# Tuning a minibinder against a PRD domain-containing protein

A histidine sits on one helix of our target, the PRD domain-containing protein from *Stecheria intestinalis*. Its ring can donate or accept a hydrogen bond, and it shares the binding site with a second histidine, several methionines and a scattering of charged residues.

Target sequence: MEKTSDVSGNDERRTGSDSSEKKHRKEKEMSRTDFSERLQMYRDADMIKDQDVQDVKNVIQMFRKEYGVKLCEENADTFIAHLCMACMRNTTKEEVPPLTEDNLAELAALPTYQKSLEILNKMQEVMVNPLSSTEKNYVLLHLNNLIQKLKDLGEWPETA

Starting binder, 64 residues: PKEPKKHRDTFSLSEIVNGEAEFFSLFEILFREVRKKDGSGDAKEPFKKIIAMFTWGYFYEEDQ

Computed backbone of the complex, before any changes:
């Protein structure tokens, strides 16, 4: 199999299927590390709309740019899945029960609550479709969980 | 529709997050199976059932 000619000027020497397979595997791995496969799957099923896909991509990018955090399936699958469901519920007008007053008090007492509020505000700046008050409270819960998981993995920068 | 507060009033934050994570794992499995059988994802009714199951399993007690 010849290589692509980029590096040493090598051309394809074997069947293109070998080179095509390597490209497909690399693209597949990249989509799993940036949620592209999950977002495309949700879009193809018409669960979320084009703007929702873009809103979630912007949130992922915001984490990298503003906090130095790369969200991926290993550290943030639940967070991204929840955010997509919240976007879907905005479109379908489906409502979930609000967090109870006890849940809200517990949430507000968490050490990461203020940081989660900061992140939520930045998320809303990059999302065209706003989240409802009920959905914002659930997102705050998931942001607290996400920050804690990132800390446990050693992936939360001290400057964040 | 039933009042949702009965069981949700007893869930801790950890139970809410963990319960949702369990349903996301099941959701992904079922979602991929439906898409694989129908190709392009045109089977909207099975997807609606999966989404409804996620909503019901999110924090509702099942009705009798």
């Amino acid at each position: 199999m010849e290589k692509t000619s980029d590096v040493s000027g090598n051309d394809e020497r074997r069947t293109g299927s070998d080179s095509s397979e390597k490209k497909h595997r690399k693209e597949k791995e990249m989509s799993r590390t940036d949620f592209s496969e999950r977002l495309q799957m949700y879009r193809d099923a018409d669960m979320i709309k084009d703007q929702d896909v873009q809103d979630v991509k912007n949130v992922i990018q915001m984490f990298r740019k503003e906090y130095g955090v790369k969200l991926c399936e290993e550290n943030a699958d639940t967070f991204i899945a929840h955010l997509c469901m919240a976007c879907m519920r905005n479109t379908t007008k489906e409502e979930v029960p609000p967090l109870t007053e006890d849940n809200l008090a517990e949430l507000a007492a968490l050490p990461t609550y203020q940081k989660s509020l900061e992140i939520l505000n930045k998320m809303q700046e990059v999302m065209v479709n706003p989240l409802s008050s009920t959905e914002k409270n659930y997102v705050l819960l998931h942001l607290n969980n996400l920050i804690q998981k990132l800390k446990d993995l050693g992936e939360w920068p001290e400057t964040a | 529709p039933k009042e949702p507060k009965k069981h949700r009033d007893t869930f801790s934050l950890s139970e809410i997050v963990n319960g949702e994570a369990e349903f996301f794992s099941l959701f992904e499995i079922l979602f991929r199976e439906v898409r694989k059988k129908d190709g392009s994802g045109d089977a909207k009714e099975p997807f609606k059932k999966i989404i409804a199951m996620f909503t019901w399993g999110y924090f509702y007690e099942e009705d009798q």

That histidine is the target's H82, and its companion is H142. The binder meets this surface with two helices and adjoining loops. Every structure and binding effect described here is predicted by computation; none is measured in a laboratory. Each candidate makes changes to the binder and is compared with the parent sequence, the best design so far.

## Candidate 1

L13I, E20V and F27L: a worse binder, by prediction. In the parent's first helix, L13 rests against target L107 and L141, E20 hydrogen-bonds to both histidines, and F27 meets target Y42, M47 and M85. The candidate cannot be placed reliably, so its contacts are unknown, although a valine side chain cannot make those hydrogen bonds. The parent stays.

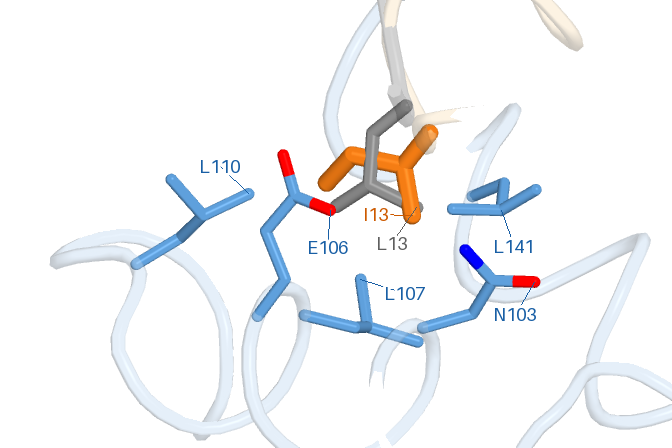
L13I beside target N103, E106, L107 and L141, with the old side chain gray, the new one orange and target residues blue. These views use one predicted model apiece and draw its polar contacts as dashes; a bond that most other predictions lack is treated as absent in the text.

## Candidate 2

What L13Q, E20Q and F24W do to predicted binding is reduce it sharply. The parent's F24 lies against target T78, A81, H82 and M85. Tryptophan may crowd that spot, while the glutamines replace a nonpolar side chain and a charged one. With no dependable model of this complex, the cause stays open, and nothing is kept.

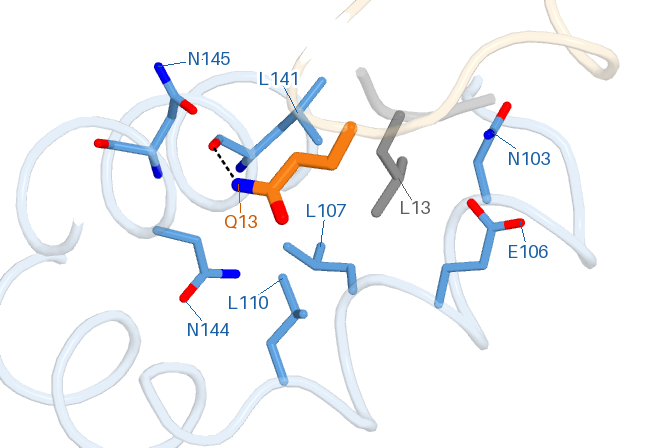
L13Q among target N103, E106, L107, L141 and N145.

## Candidate 3

Predicted affinity with F11M and E45K: essentially unaltered. Binder loop position 11 hydrogen-bonds to target N103 through its backbone, which methionine does too. Position 45, on the second helix, has no lasting target contact with either charge. The parent stays.

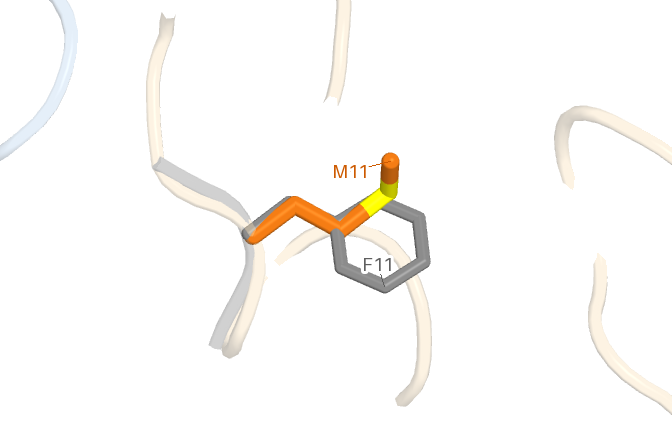
F11M, with no target residue near enough to draw.

## Candidate 4

R8G and R32W: a worse predicted binder. The parent's loop residue R8 touches target P97, while its R32, on the first helix, forms a salt bridge with target E37 and leans on M41. Tryptophan cannot pair charges and glycine may loosen the loop, but the candidate's placement is too uncertain to check either idea. Both are dropped.

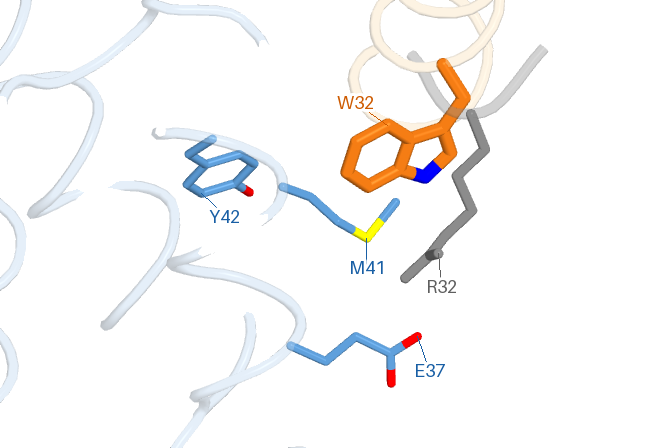
R32W near target E37, M41 and Y42.

## Candidate 5

What V17I, F31L and A43M do to modelled binding is improve it. On the first helix, I17 keeps valine's contacts with target L141 and N145 and also reaches H142. L31 holds target M41 and Y42 but releases A45, which the binder's M43 now reaches from the second helix, where alanine made no stable contact.

Fuller nonpolar packing plausibly outweighs a lost contact between binder F59 and target Y138, though no single change can take the credit. All three enter the parent sequence.

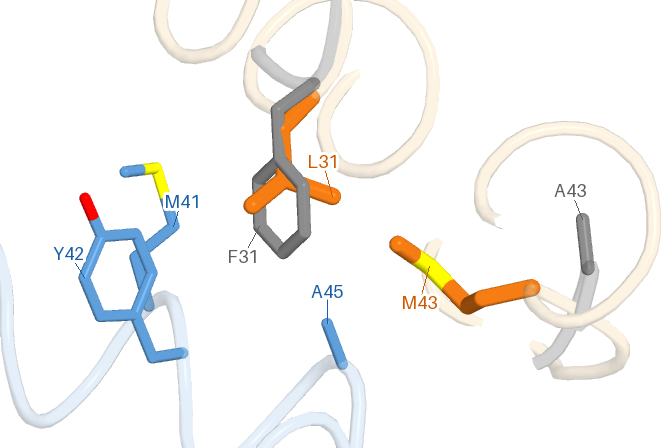
F31L and A43M around target M41, Y42 and A45.

## Candidate 6

Computed affinity with R8M, F24Y and E28P: compromised. M8 leaves target P97. Y24 gains a hydrogen bond to target H82 while the binder's E20 loses its own, suggesting competition. P28 gives up a salt bridge to target R38 and may distort the first helix, since proline lacks a backbone NH. Binder R32 also loses its bridge to target E37. The parent stays.

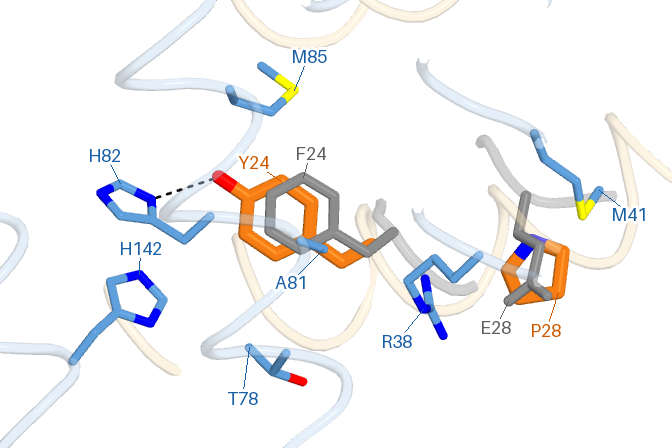
F24Y and E28P with target R38, M41, H82 and M85.

## Candidate 7

D9R and F27Y: no real change in predicted binding. Loop position 9 loses only a glancing contact with target T100. The ring at 27 shifts from target Y42 and M47 to M47 and M85, so another aromatic seems acceptable here. Binder R32's bridge to target E37 disappears without evident net cost. Neither change is kept.

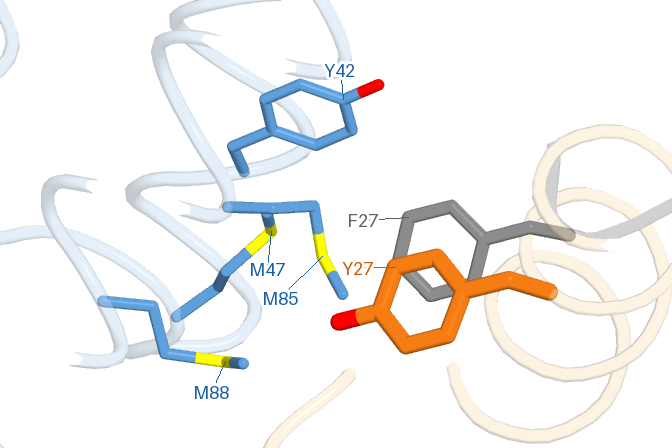
F27Y beside target Y42, M47, M85 and M88.

## Candidate 8

The expected effect of L13W and F47I is to reduce binding. W13 hydrogen-bonds to target E106 and reaches L110, but abandons N103 and L107. On the second helix, position 47 trades target M47 and M88 for A45. Tryptophan may fit less snugly than leucine, though the two changes cannot be separated. The parent stays.

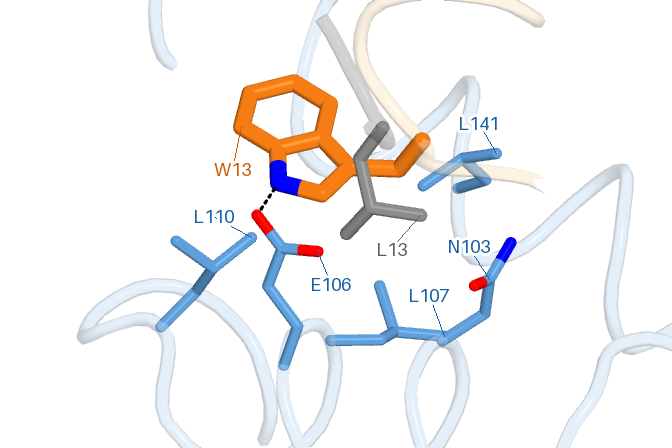
L13W among target N103, E106, L107, L110 and L141.

## Candidate 9

Predicted affinity with F11M, K44R and F47A: improved. M11 preserves the backbone hydrogen bond to target N103. On the second helix, R44 settles against target A45 and D46, where the parent's lysine had no persistent contact. A47 gives up target M47 and M88 and only grazes A45.

F11M appeared neutral in candidate 3, so the gain probably comes from arginine's broad tip, from removing a bulky ring, or from both. All three changes are carried forward.

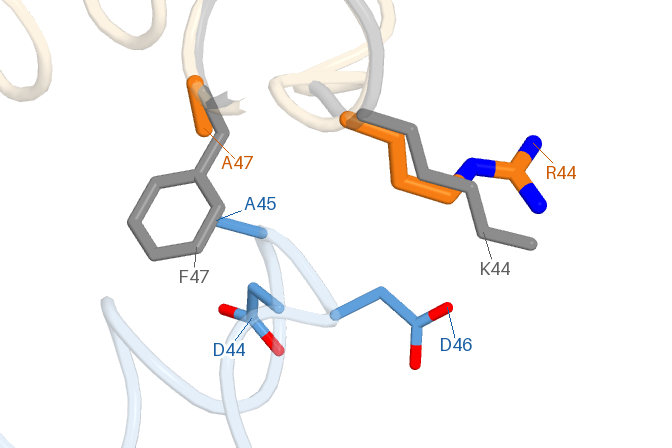
K44R and F47A near target D44, A45 and D46, with the old binder overlaid on the new pose.

## Candidate 10

E20Q, Y58M and F59S: a much worse binder in the prediction. Q20 keeps the hydrogen bond to target H142 but loses H82. Late in the second helix, S59 forfeits phenylalanine's contacts with target V96, P97 and Y138, and binder Y60 also leaves P97. Position 58 stays unengaged. Either the histidine bond or the aromatic packing could explain the drop. Nothing is kept.

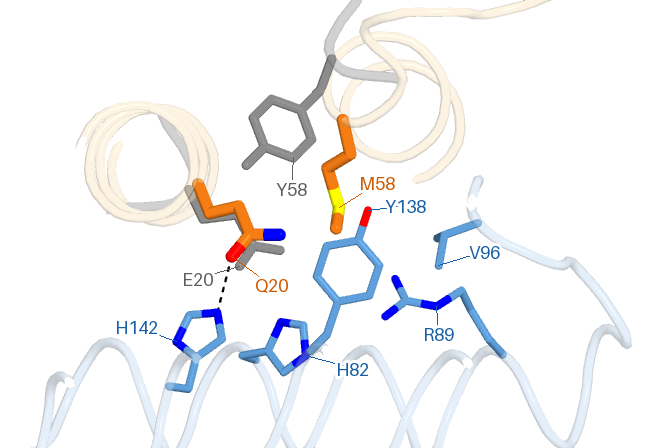
E20Q and Y58M with target H82, R89, V96, Y138 and H142.

## Candidate 11

What L13V, F27L and R32K do to computed binding is reduce it. V13 gains a backbone hydrogen bond to target E106 but no longer reaches L107. L27 loses target Y42 and M47, and K32 loses the salt bridge to target E37. Each replacement is smaller, so insufficient reach is a reasonable reading. The parent stays.

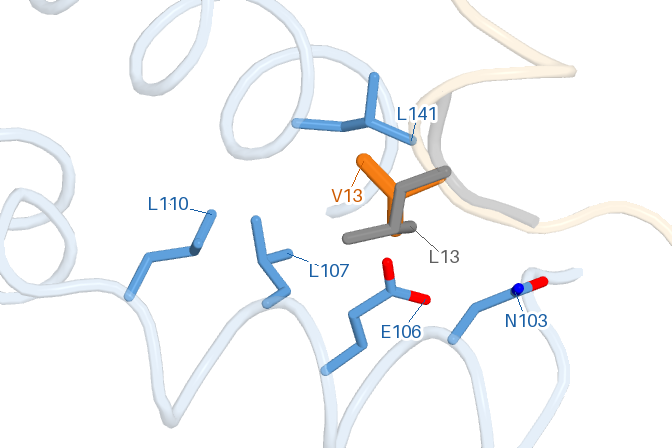
L13V beside target N103, E106, L107 and L141.

## Candidate 12

Modelled affinity with E28L and R35K: greatly improved. Both first-helix changes give up salt bridges, from 28 to target R38 and from 35 to target E37. L28 instead lies against target R38 and M41, and K35 stays on M41. Binder A21 and F24 now reach target T78, and binder R8 hydrogen-bonds to target N103.

Exposed salt bridges often contribute little because water competes for the charges. Covering methionine and arginine's hydrocarbon stem may be worth more, although L28 is not tested alone. Both changes join the parent sequence.

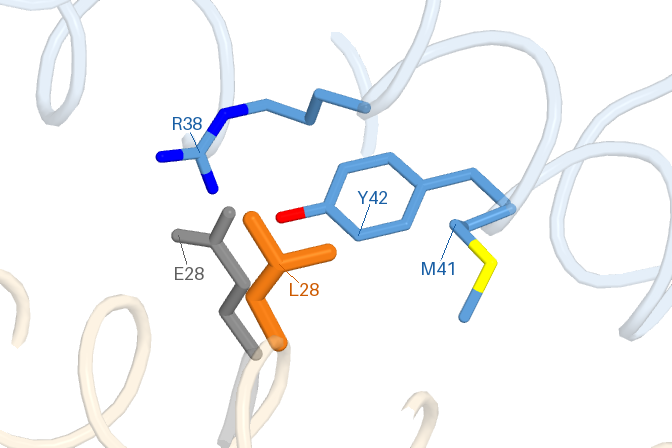
E28L next to target R38, M41 and Y42.

## Candidate 13

A21S and S40K: no appreciable change in expected binding. On the first helix, S21 keeps alanine's contact with target T78 and adds a hydrogen bond, perhaps merely replacing one to water. Loop position 40 stays unengaged. The parent stays.

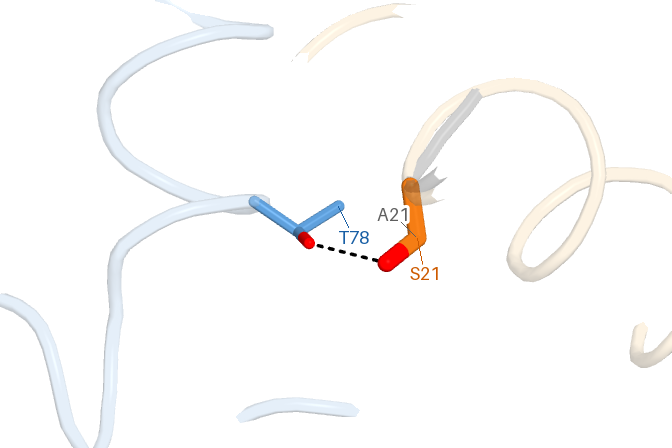
A21S beside target T78.

## Candidate 14

The predicted effect of I17L, E20Q and R44K is to reduce binding greatly. L17 touches the same target residues as isoleucine, and K44 keeps target D46 but loses A45. Q20 again bonds to target H142 without H82, suggesting that a neutral amide is a poor substitute for the carboxylate. Binder I51 and F59 also lose target M85 and Y138, respectively. Nothing is kept.

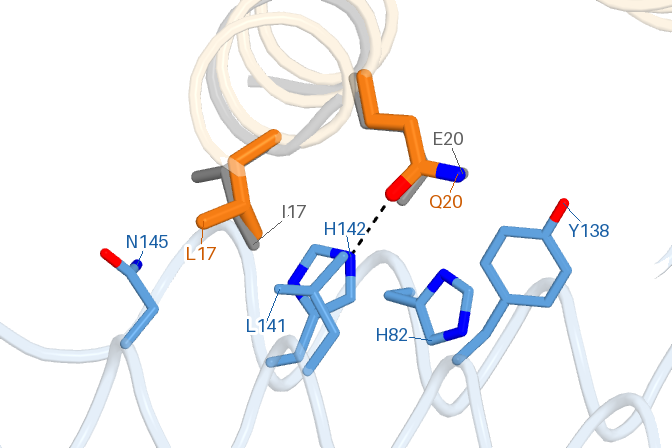
I17L and E20Q with target H82, L141, H142 and N145.

## Candidate 15

Expected affinity with F24Y and F27Q: severely compromised. Y24 retains phenylalanine's contacts and adds a hydrogen bond to target H82. Q27 only brushes target Y42, M47 and M85, where the parent's ring rested on the first two. Losing that nonpolar cover is a likely cost, though tyrosine may contribute. The parent stays.

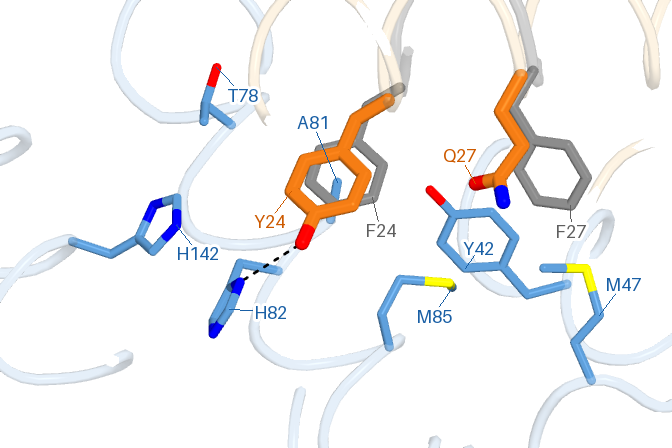
F24Y and F27Q against target Y42, M47, H82 and M85.

## Candidate 16

F27Q and I51S: a worse binder, as modelled. Q27 again makes only faint contact. On the second helix, I51 covered target M47, M85 and M88, whereas serine scarcely reaches M47. Polar side chains seem ill suited to this methionine cluster, but the contacts do not explain why the drop is smaller than in candidate 15. Neither change is kept.

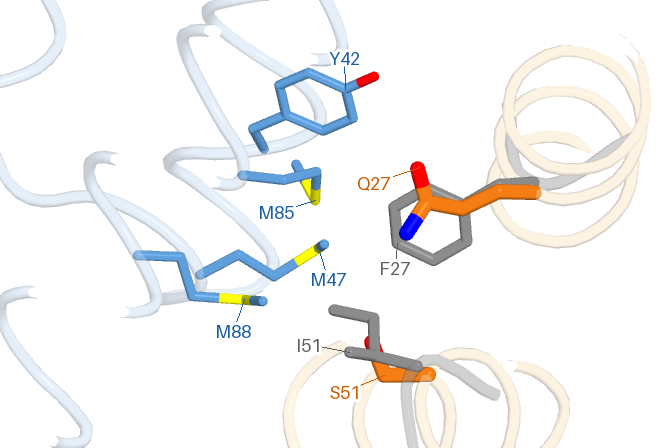
F27Q and I51S around target Y42, M47, M85 and M88.

## Candidate 17

What R32K, Y58M and F59S do to predicted binding is reduce it sharply. This time K32 preserves the salt bridge to target E37 and the contact with M41, and position 58 remains unengaged. S59 loses target V96, P97 and Y138, while binder Y60 loses target P97 and its hydrogen bond to the E95 backbone. With binder E20 unchanged, suspicion falls on the missing ring at 59, although Y58M accompanies it both times. The parent stays.

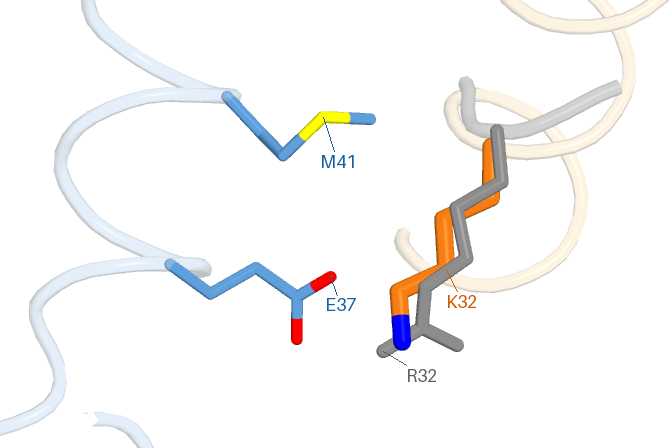
R32K near target E37 and M41.

## Candidate 18

Computed affinity with F27Q, S40K and D63E: severely compromised. Q27 hydrogen-bonds to target Y42 but loses M47. Binder L28 slips off target M41, and the binder's R32 approaches the target's own R32, a like charge. Loop positions 40 and 63 have no stable target contact before or after, so F27Q is the likeliest cause. Nothing is kept.

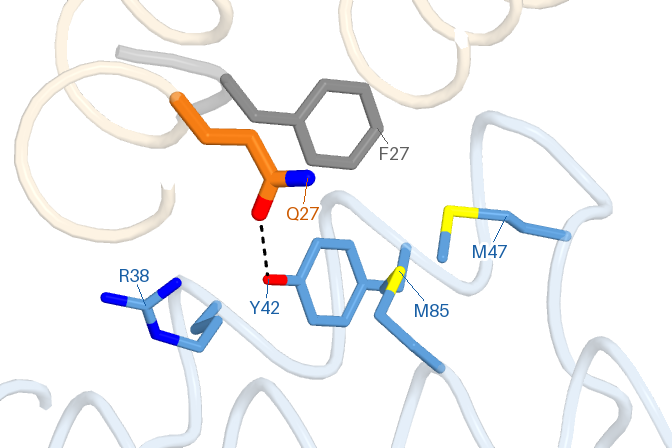
F27Q with target R38, Y42, M47 and M85.

## The best design

Candidate 12 is the best overall, with a confidently modelled interface and far better predicted binding than the start. It carries F11M, V17I, E28L, F31L, R35K, A43M, K44R and F47A.

Final sequence: PKEPKKHRDTMSLSEIINGEAEFFSLFLILLREVKKKDGSGDMREPAKKIIAMFTWGYFYEEDQ

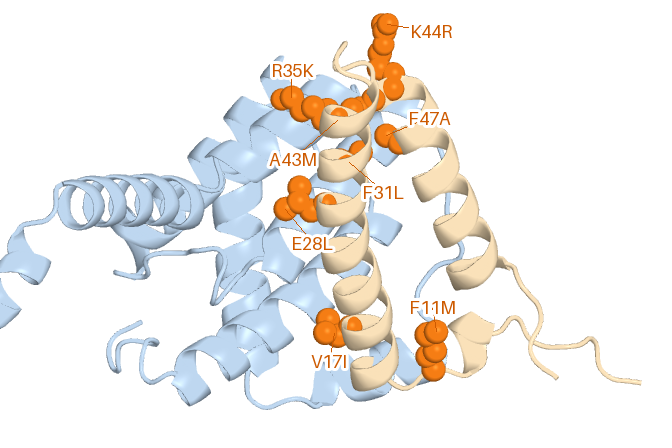
The final complex, with the target pale blue, the binder pale orange and side chains that differ from the start as orange spheres.

## What this target wants

Because the changes come in groups, these preferences are inferences. The predictions favor glutamate at binder position 20, linking target H82 and H142, with nonpolar packing on either side. Binder L13 and I17 cover the area around target L141. Binder F24, an aromatic at 27 and I51 cover target Y42, M47, M85 and M88, while binder F59 and Y60 hold the target loop around P97.

The improved designs add cover around target M41 and A45. There the predictions favor leucine at binder positions 28 and 31, methionine at 43 and arginine at 44, with alanine sufficient at 47.

They argue against removing the binder's charge at 20, putting polar, nonaromatic residues at 27, 51 or 59, replacing leucine at 13, enlarging F24, or placing proline within the first helix. An added hydrogen bond does not reliably improve predicted binding, and a salt bridge can be worth trading for a well-placed nonpolar side chain.